Editing an antibody against nicotinamide-nucleotide adenylyltransferase

The target was nicotinamide-nucleotide adenylyltransferase from the Asgard group.

Target sequence: MRALYLGRFNPPHKGHIHAIEYILDQPDIDEIIILIGSGEKAYSLKNPFTGGERLEMLTTIVRKNFKIVQFYISAISDINRNTIWPANVADLVPSFEVVFTNNPLVKQLFIDLGNKEVREIPHVNRKQYSGKEIREKMVKGKDWESSIPEEILLLIKKYKGLERIQAVSKTDEVEEIEHNKI

Starting antibody Fv, with heavy (HC) and light (LC) chains each numbered sequentially: VH: QVQLQQSGPRLVRPSQTLSLTCAISGDSVTSRGFSWSWIRQSPSRGLEWLGRTLYRAQWENDYAVSVKSRITVNPDTSRNQFTLQLNSVTPEDTALYYCARMQRIPLEGQKLNFYWGQGTLVTVSS VL: QSALTQPASVSGSPGQSITISCTGTSSDVRNLEDVSWYQQHPDKAPKVLLYEVDERASGVSSRFSGSKSGNTASLTISGLQAEDQADYHCSSKVDFTHLVFGGGTKLTVL

Folding the sequences together gives this model.
Amino acid sequence: MRALYLGRFNPPHKGHIHAIEYILDQPDIDEIIILIGSGEKAYSLKNPFTGGERLEMLTTIVRKNFKIVQFYISAISDINRNTIWPANVADLVPSFEVVFTNNPLVKQLFIDLGNKEVREIPHVNRKQYSGKEIREKMVKGKDWESSIPEEILLLIKKYKGLERIQAVSKTDEVEEIEHNKI
Amino acid sequence: QVQLQQSGPRLVRPSQTLSLTCAISGDSVTSRGFSWSWIRQSPSRGLEWLGRTLYRAQWENDYAVSVKSRITVNPDTSRNQFTLQLNSVTPEDTALYYCARMQRIPLEGQKLNFYWGQGTLVTVSS
Amino acid sequence: QSALTQPASVSGSPGQSITISCTGTSSDVRNLEDVSWYQQHPDKAPKVLLYEVDERASGVSSRFSGSKSGNTASLTISGLQAEDQADYHCSSKVDFTHLVFGGGTKLTVL
């Protein structure tokens, strides 16, 4: 079967690699679609990296850690219409039978669609990775690197990503609050 | 009841190929979630991970940079085993060689468990 | 050599506590969350004691504990016993594809 794995990947982190490995360790999964959500958003506190930068980071992870032939990587824009969002995903990616997600809204939307199996991804031994926490640490200049693969740290440096998120943090607090409520 | 049984020669001449076999019982070499590894130990270098093979939809191999140009790890599903080939050996390749089954991710609620072969001391000498 | 540095030897008396360090020499080892510890008696394969820094493997005594501070992981053996005399190795997972070991530490029980 082919699995769908959705995330923002802003930036990708070690928890995302663990999730991909778990999905590919399932005996009935042969291929994976990695879908970048909010792919049109960039240069904000919640979405500091562009969809293209996130695509490059995920491609680098895949080439280093997995065989690319097992993967499709695509980006999707927000459409702010939850009732049609699963159909919009199905229109823009190759066919899939299983969705792996811990997001309660995504889970419910695909359950209500009724033609895809939905599975959760277990956590790695009490370790929880959070893109939000990583971004907050980047803004505050705290240790954010420990959750990030080395090859992604190099790309974030290339993009000047730390300087970017610190600069935009001064102006995006109001926008961040509104997006977090959706 | 997973067991790993090693076999192969204990003496290899310089410039030849070192070949070792690891036979698996109580599990399948195609079992997902595990990697099938070769590790060696010498007084000068301690434990050294050499490489692995694993199955997830297809076979994947990864090798240590230090031996990448000389090493091959091959699965054999019909005999339920995996092999090490190390080409162009020198006396520095003299070591105690282990095969191992290694669990890749310790998920919440699981205990990590590695299974090791008995070890094979390989001497590279003229 | 190894990206992980261990002392070559440590010693202690029965009933004491001892600590063995494992220190990273590169940025990779800032992620010592994946550190494992192995006990190896003479002529035997290594046995996993701890993984994920501080999780004990099945059947491992609570006398063995692990910790991490910065880029240094530590194995602590409390209530030292004669059978604890062995070699101890640390490892770290650099990525999902590579494992690196420390140089090993010989523990002598006096």

All structures and all effects of edits were computational predictions, and none was measured.

The first candidate combined HC Gly33Ser, HC Arg56Tyr and LC Arg30Ala. Next to the reference (the best design so far, here the starting one), it was predicted to bind far worse. HC Arg56 had formed a salt bridge with target Glu21, hydrogen-bonded to the Asn65 backbone and rested against Leu24 and Phe66, while the other two residues had only grazed the target. Losing that arginine was a plausible cause, but the candidate could not be placed reliably on the target.

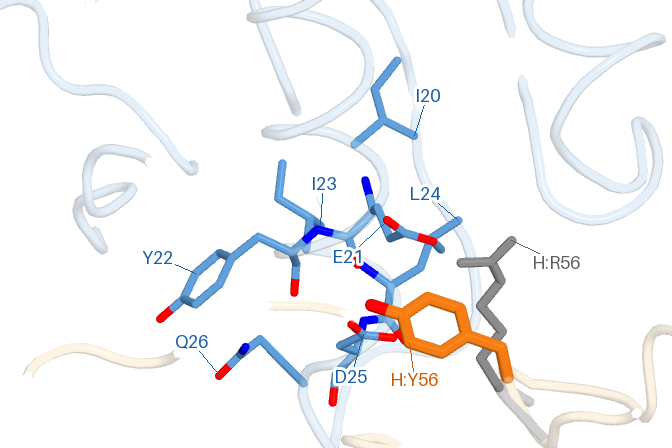
HC Arg56Tyr laid onto the earlier pose near target Glu21, Leu24 and Asp25, with the old side chain gray, the new one orange and target residues blue. These views use one predicted model apiece and draw its polar contacts as dashes; the text goes by what most predictions agree on, which may be fewer bonds.

The second candidate carried HC Gly33Lys, LC Glu33Gln and LC Glu55Asp. Benchmarked against the reference, it ranked far lower for predicted binding. All three original residues had made only marginal contact, and no trustworthy pose emerged, so the contacts did not explain the drop. Both candidates so far had replaced HC Gly33, whose flexibility or small size may have mattered to its loop.

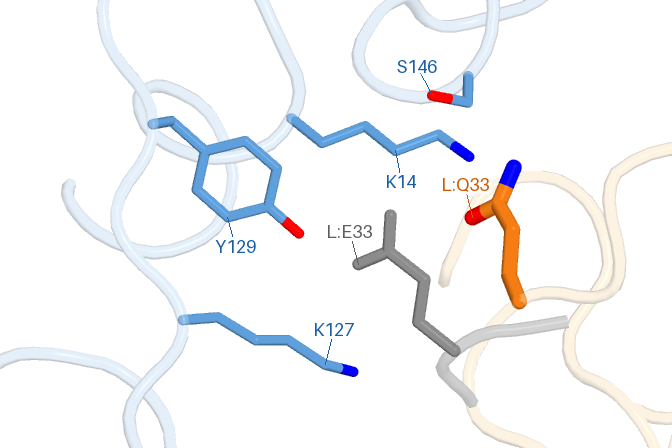
LC Glu33Gln laid onto the earlier pose, with target Lys14, Lys127, Tyr129 and Ser146.

HC Arg32Gln, HC Leu107Ile and LC Phe96Trp together gave far weaker predicted binding than the reference. HC Arg32 had hydrogen-bonded to the backbone of target Leu24, Gln26 and Ile29 and paired with Asp30, a combination that neutral glutamine cannot supply. HC Leu107 had lain against target Tyr22 and Pro122, and LC Phe96 against target Ile17 and His18. With three sites changed and the new pose uncertain, no single edit could be blamed.

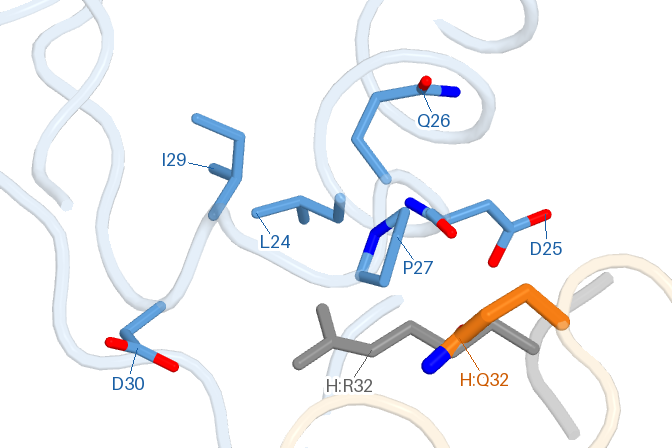
HC Arg32Gln with target Leu24, Gln26, Ile29 and Asp30.

HC Leu107Tyr came next, alone. Compared with the reference, this candidate was predicted to bind better. The tyrosine, in CDR-H3, kept leucine's contacts with target Tyr22 and Pro122, reached Val124 and hydrogen-bonded to the Tyr22 backbone. Its broad ring probably filled this site more fully. HC Glu60 also picked up contacts with target Phe66 and Lys67. The candidate became the reference.

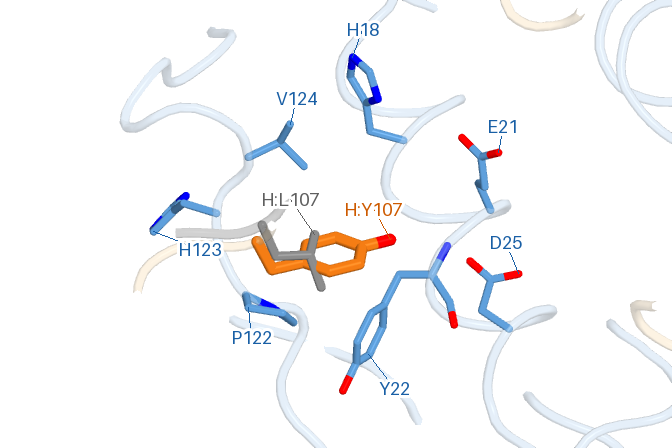
HC Leu107Tyr with target Tyr22, Pro122 and Val124.

The single edit HC Arg56Lys ranked far below that reference for predicted binding. In CDR-H2, arginine had engaged target Glu21, Leu24, Asn65 and Phe66, whereas lysine merely brushed the surface and made no salt bridge. Since both are positive, the site apparently needed more than charge, most likely arginine's reach and its flat guanidinium group, which can hydrogen-bond in several directions.

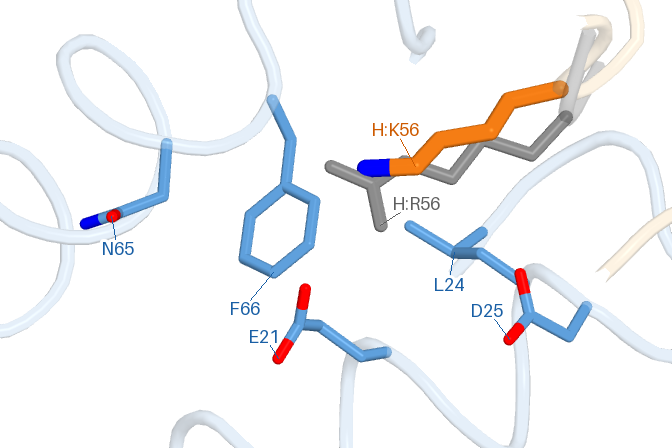
HC Arg56Lys with target Glu21, Leu24, Asn65 and Phe66.

A candidate with HC Glu60Gln, LC Arg30Trp and LC Glu33Asp was modelled as a stronger binder than the reference. HC Gln60 stayed against target Lys67 but gave up the backbone hydrogen bond there and the contact with Phe66. LC Trp30 settled against target Lys14, where arginine had held no lasting contact, and the salt bridge from LC position 33 moved from target Lys14 to Lys127. HC Arg56 also gained a bridge to target Asp25. Credit could not be divided, and all three edits passed into the new reference.

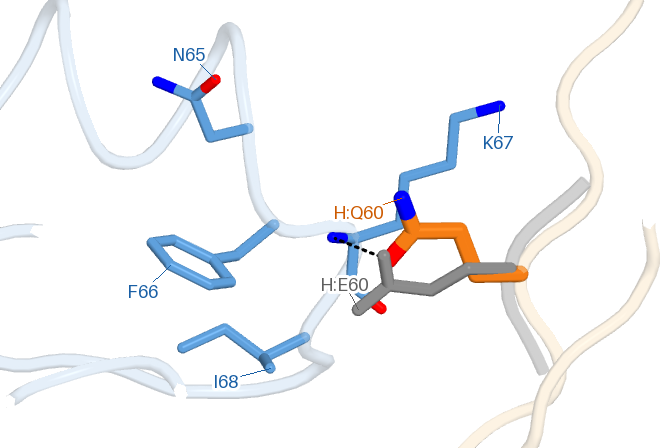
HC Glu60Gln with target Phe66 and Lys67.

HC Arg56Lys then returned with HC Asn61Ser and HC Tyr107Asn. Next to the reference, the candidate was expected to bind far worse. The pose shifted, HC Ser61 lost the hydrogen bond to target Lys67, and HC Asn107 lost tyrosine's packing. HC Lys56 left target Glu21 and Asp25 for the backbone of Leu24, Gln26 and Ile29, where HC Arg32 lost hydrogen bonds. The lysine's new contacts thus seemed to come at a neighbour's expense.

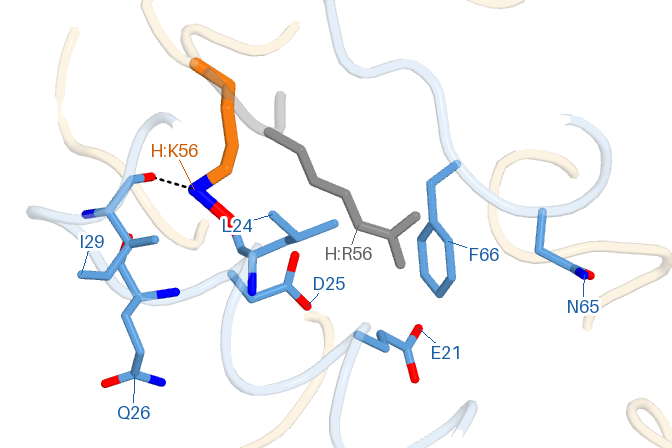
HC Arg56Lys with target Glu21, Leu24, Asp25, Gln26 and Ile29.

Benchmarked against the reference, the combination of HC Ala57Arg, LC Asp54Glu and LC Asp95Lys ranked far lower for computed binding. HC Arg57 touched target Asp30, as alanine had, without gaining a salt bridge. LC Glu54 lost aspartate's bridge to target Arg126, and LC Lys95 put a positive charge beside target Lys64. LC Asp28 also came close to target Glu150. Repulsion between like charges may therefore have contributed.

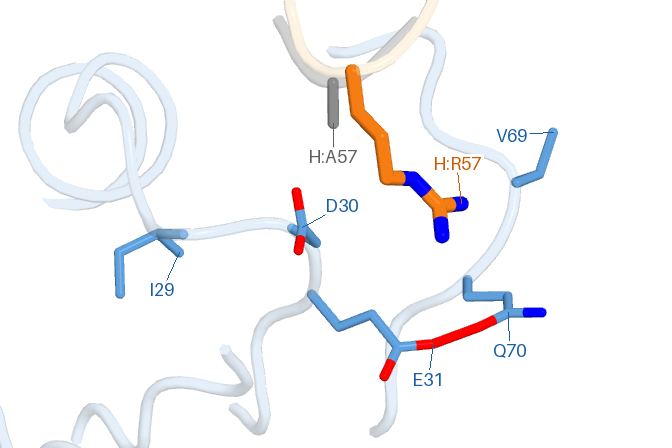
HC Ala57Arg with target Ile29, Asp30 and Glu31.

HC Gln58Met, HC Ile105Leu and LC Phe96Ser gave predicted binding roughly equivalent to the reference. HC Met58 spread over target Lys67, Ile68 and Val69, and HC Leu105 kept target His18 and Val124 while adding Glu21. LC Ser96 exchanged the ring's packing against target Lys14, Ile17 and His18 for a hydrogen bond to Asn65. Gains and losses may have cancelled, and the edits were not kept.

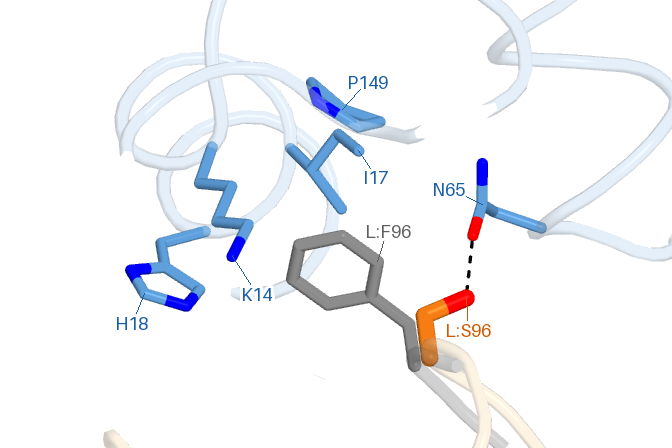
LC Phe96Ser with target Lys14, Ile17, His18 and Asn65.

Another candidate joined HC Tyr107Phe, LC Asn31Arg and LC Asp54Asn. It was predicted to bind about as well as the reference, which stayed in place. HC Phe107 still lay against target Tyr22 and Pro122 but lacked tyrosine's hydrogen bonds and its contact with Val124. The LC edits removed a hydrogen bond to target Ser146 and the bridge to Arg126. This suggested that those polar contacts were dispensable, and that the ring at HC 107 mattered more than its hydroxyl.

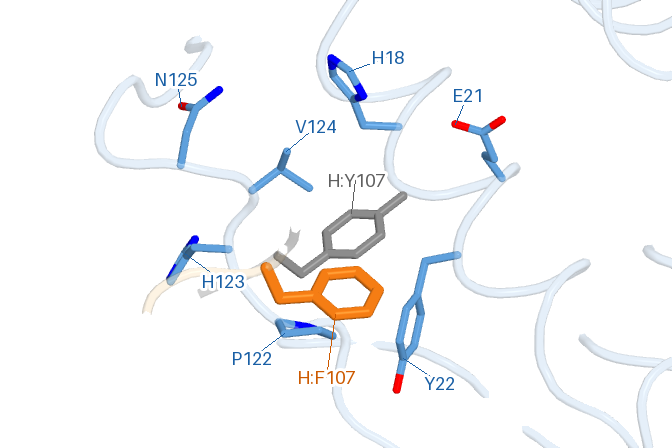
HC Tyr107Phe with target His18, Tyr22, Pro122 and Val124.

LC Trp30Gly, on its own, ranked about level with the reference for predicted binding and was not retained. Removing this CDR-L1 side chain ended its contact with target Lys14 at no evident cost. The tryptophan was therefore unlikely to have driven the gain seen when it was introduced.

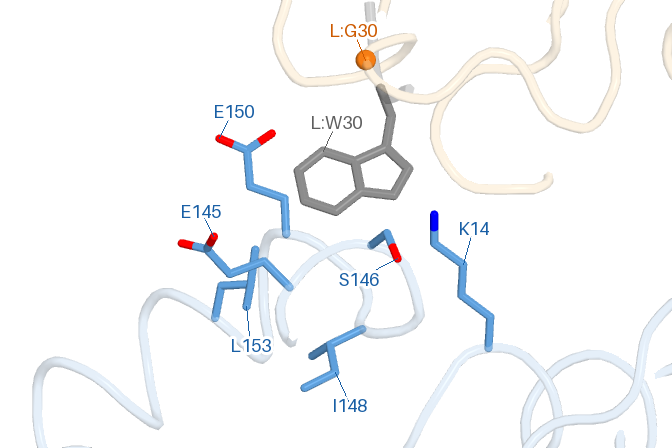
LC Trp30Gly with target Lys14, Glu150 and Leu153.

HC Glu108Arg was about equivalent to the reference in computed binding. Both residues hydrogen-bonded to target His123 and Asn125 through the CDR-H3 backbone. Main-chain contacts can survive a change of side chain, which probably explained why even a charge reversal was tolerated. The reference was unchanged.

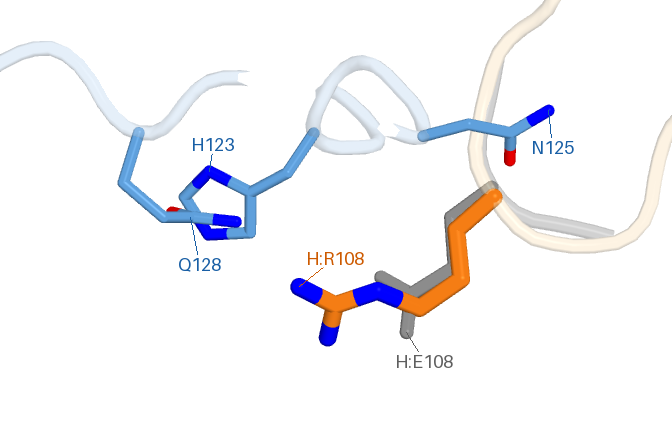
HC Glu108Arg with target His123, Asn125 and Gln128.

Next to the reference, a candidate carrying HC Arg56Ile, HC Ala57Lys and LC Glu55Tyr was predicted to bind far worse. HC Ile56 touched target Leu24 and Phe66 but could not pair with Glu21 or Asp25. HC Lys57 bonded to the backbone of target Leu24, Gln26 and Ile29, and HC Arg32 again lost hydrogen bonds in that stretch. LC Tyr55 traded the bridge to target Arg126 for contact with Asn125. Disruption at both arginine sites was the likeliest explanation.

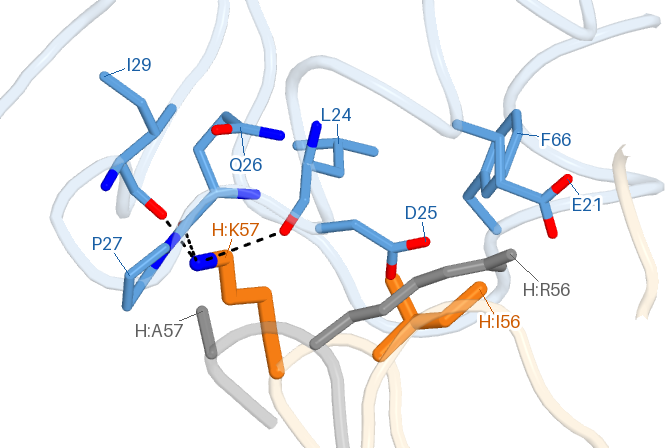
HC Arg56Ile and HC Ala57Lys with target Glu21, Leu24, Asp25, Gln26 and Ile29.

HC Asn61Asp, LC Asp33Phe and LC Glu55Ala together ranked about equally with the reference for predicted binding. The HC hydrogen bond to target Lys67 disappeared, as did the LC salt bridges to target Lys127 and Arg126, while LC Phe33 came to rest on target Lys14. Either the lost contacts contributed little or the new packing offset them. These edits were not carried forward.

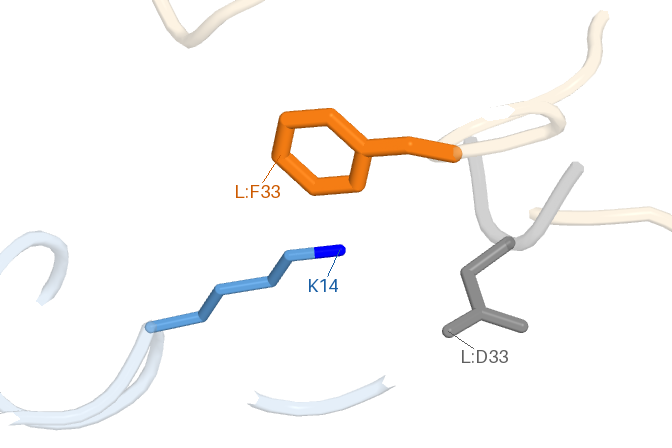
LC Asp33Phe with target Lys14, the old binder laid onto the new pose.

HC Arg32Phe, alone, gave weaker predicted binding than the reference. The ring preserved this CDR-H1 position's packing against target Asp25, Gln26 and Pro27, but offered neither the backbone hydrogen bonds nor the salt bridge to Asp30. HC Arg56 also lost its bridge to target Asp25. Bulk apparently could not replace arginine's polar interactions.

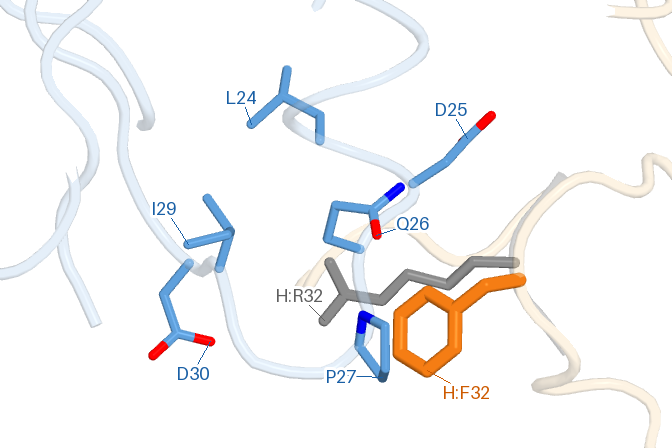
HC Arg32Phe with target Asp25, Gln26, Pro27 and Asp30.

The best design overall was the sixth candidate, carrying HC Glu60Gln, HC Leu107Tyr, LC Arg30Trp and LC Glu33Asp. It ranked far above the start for predicted binding, with a confidently modelled interface.

Its sequence: VH: QVQLQQSGPRLVRPSQTLSLTCAISGDSVTSRGFSWSWIRQSPSRGLEWLGRTLYRAQWQNDYAVSVKSRITVNPDTSRNQFTLQLNSVTPEDTALYYCARMQRIPYEGQKLNFYWGQGTLVTVSS VL: QSALTQPASVSGSPGQSITISCTGTSSDVWNLDDVSWYQQHPDKAPKVLLYEVDERASGVSSRFSGSKSGNTASLTISGLQAEDQADYHCSSKVDFTHLVFGGGTKLTVL

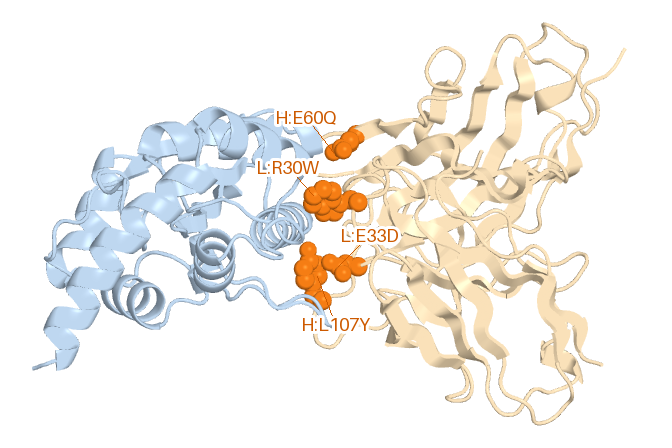
The final complex, with the target pale blue, the binder pale orange and side chains that differ from the start as orange spheres.

Against this target, the predictions favored an interface carried by the heavy chain. They favored arginine at HC 56, which shared target Glu21 and Asp25 with the unedited HC Arg104, and arginine at HC 32, which held target Asp30 and the backbone between Leu24 and Ile29. At HC 107 they preferred an aromatic ring against target Tyr22 and Pro122, with tyrosine the best supported. Side-chain identity mattered little in the single edits at HC 108 and LC 30, and combined edits suggested latitude at LC 33, 54, 55 and 96.

The clearest changes to avoid were replacements of HC Arg56, even by lysine, and of HC Arg32. Less directly, because the evidence came from combined edits, the predictions also favored keeping HC Gly33, avoiding lysines that compete for HC Arg32's site, and keeping positive charge away from target Lys64.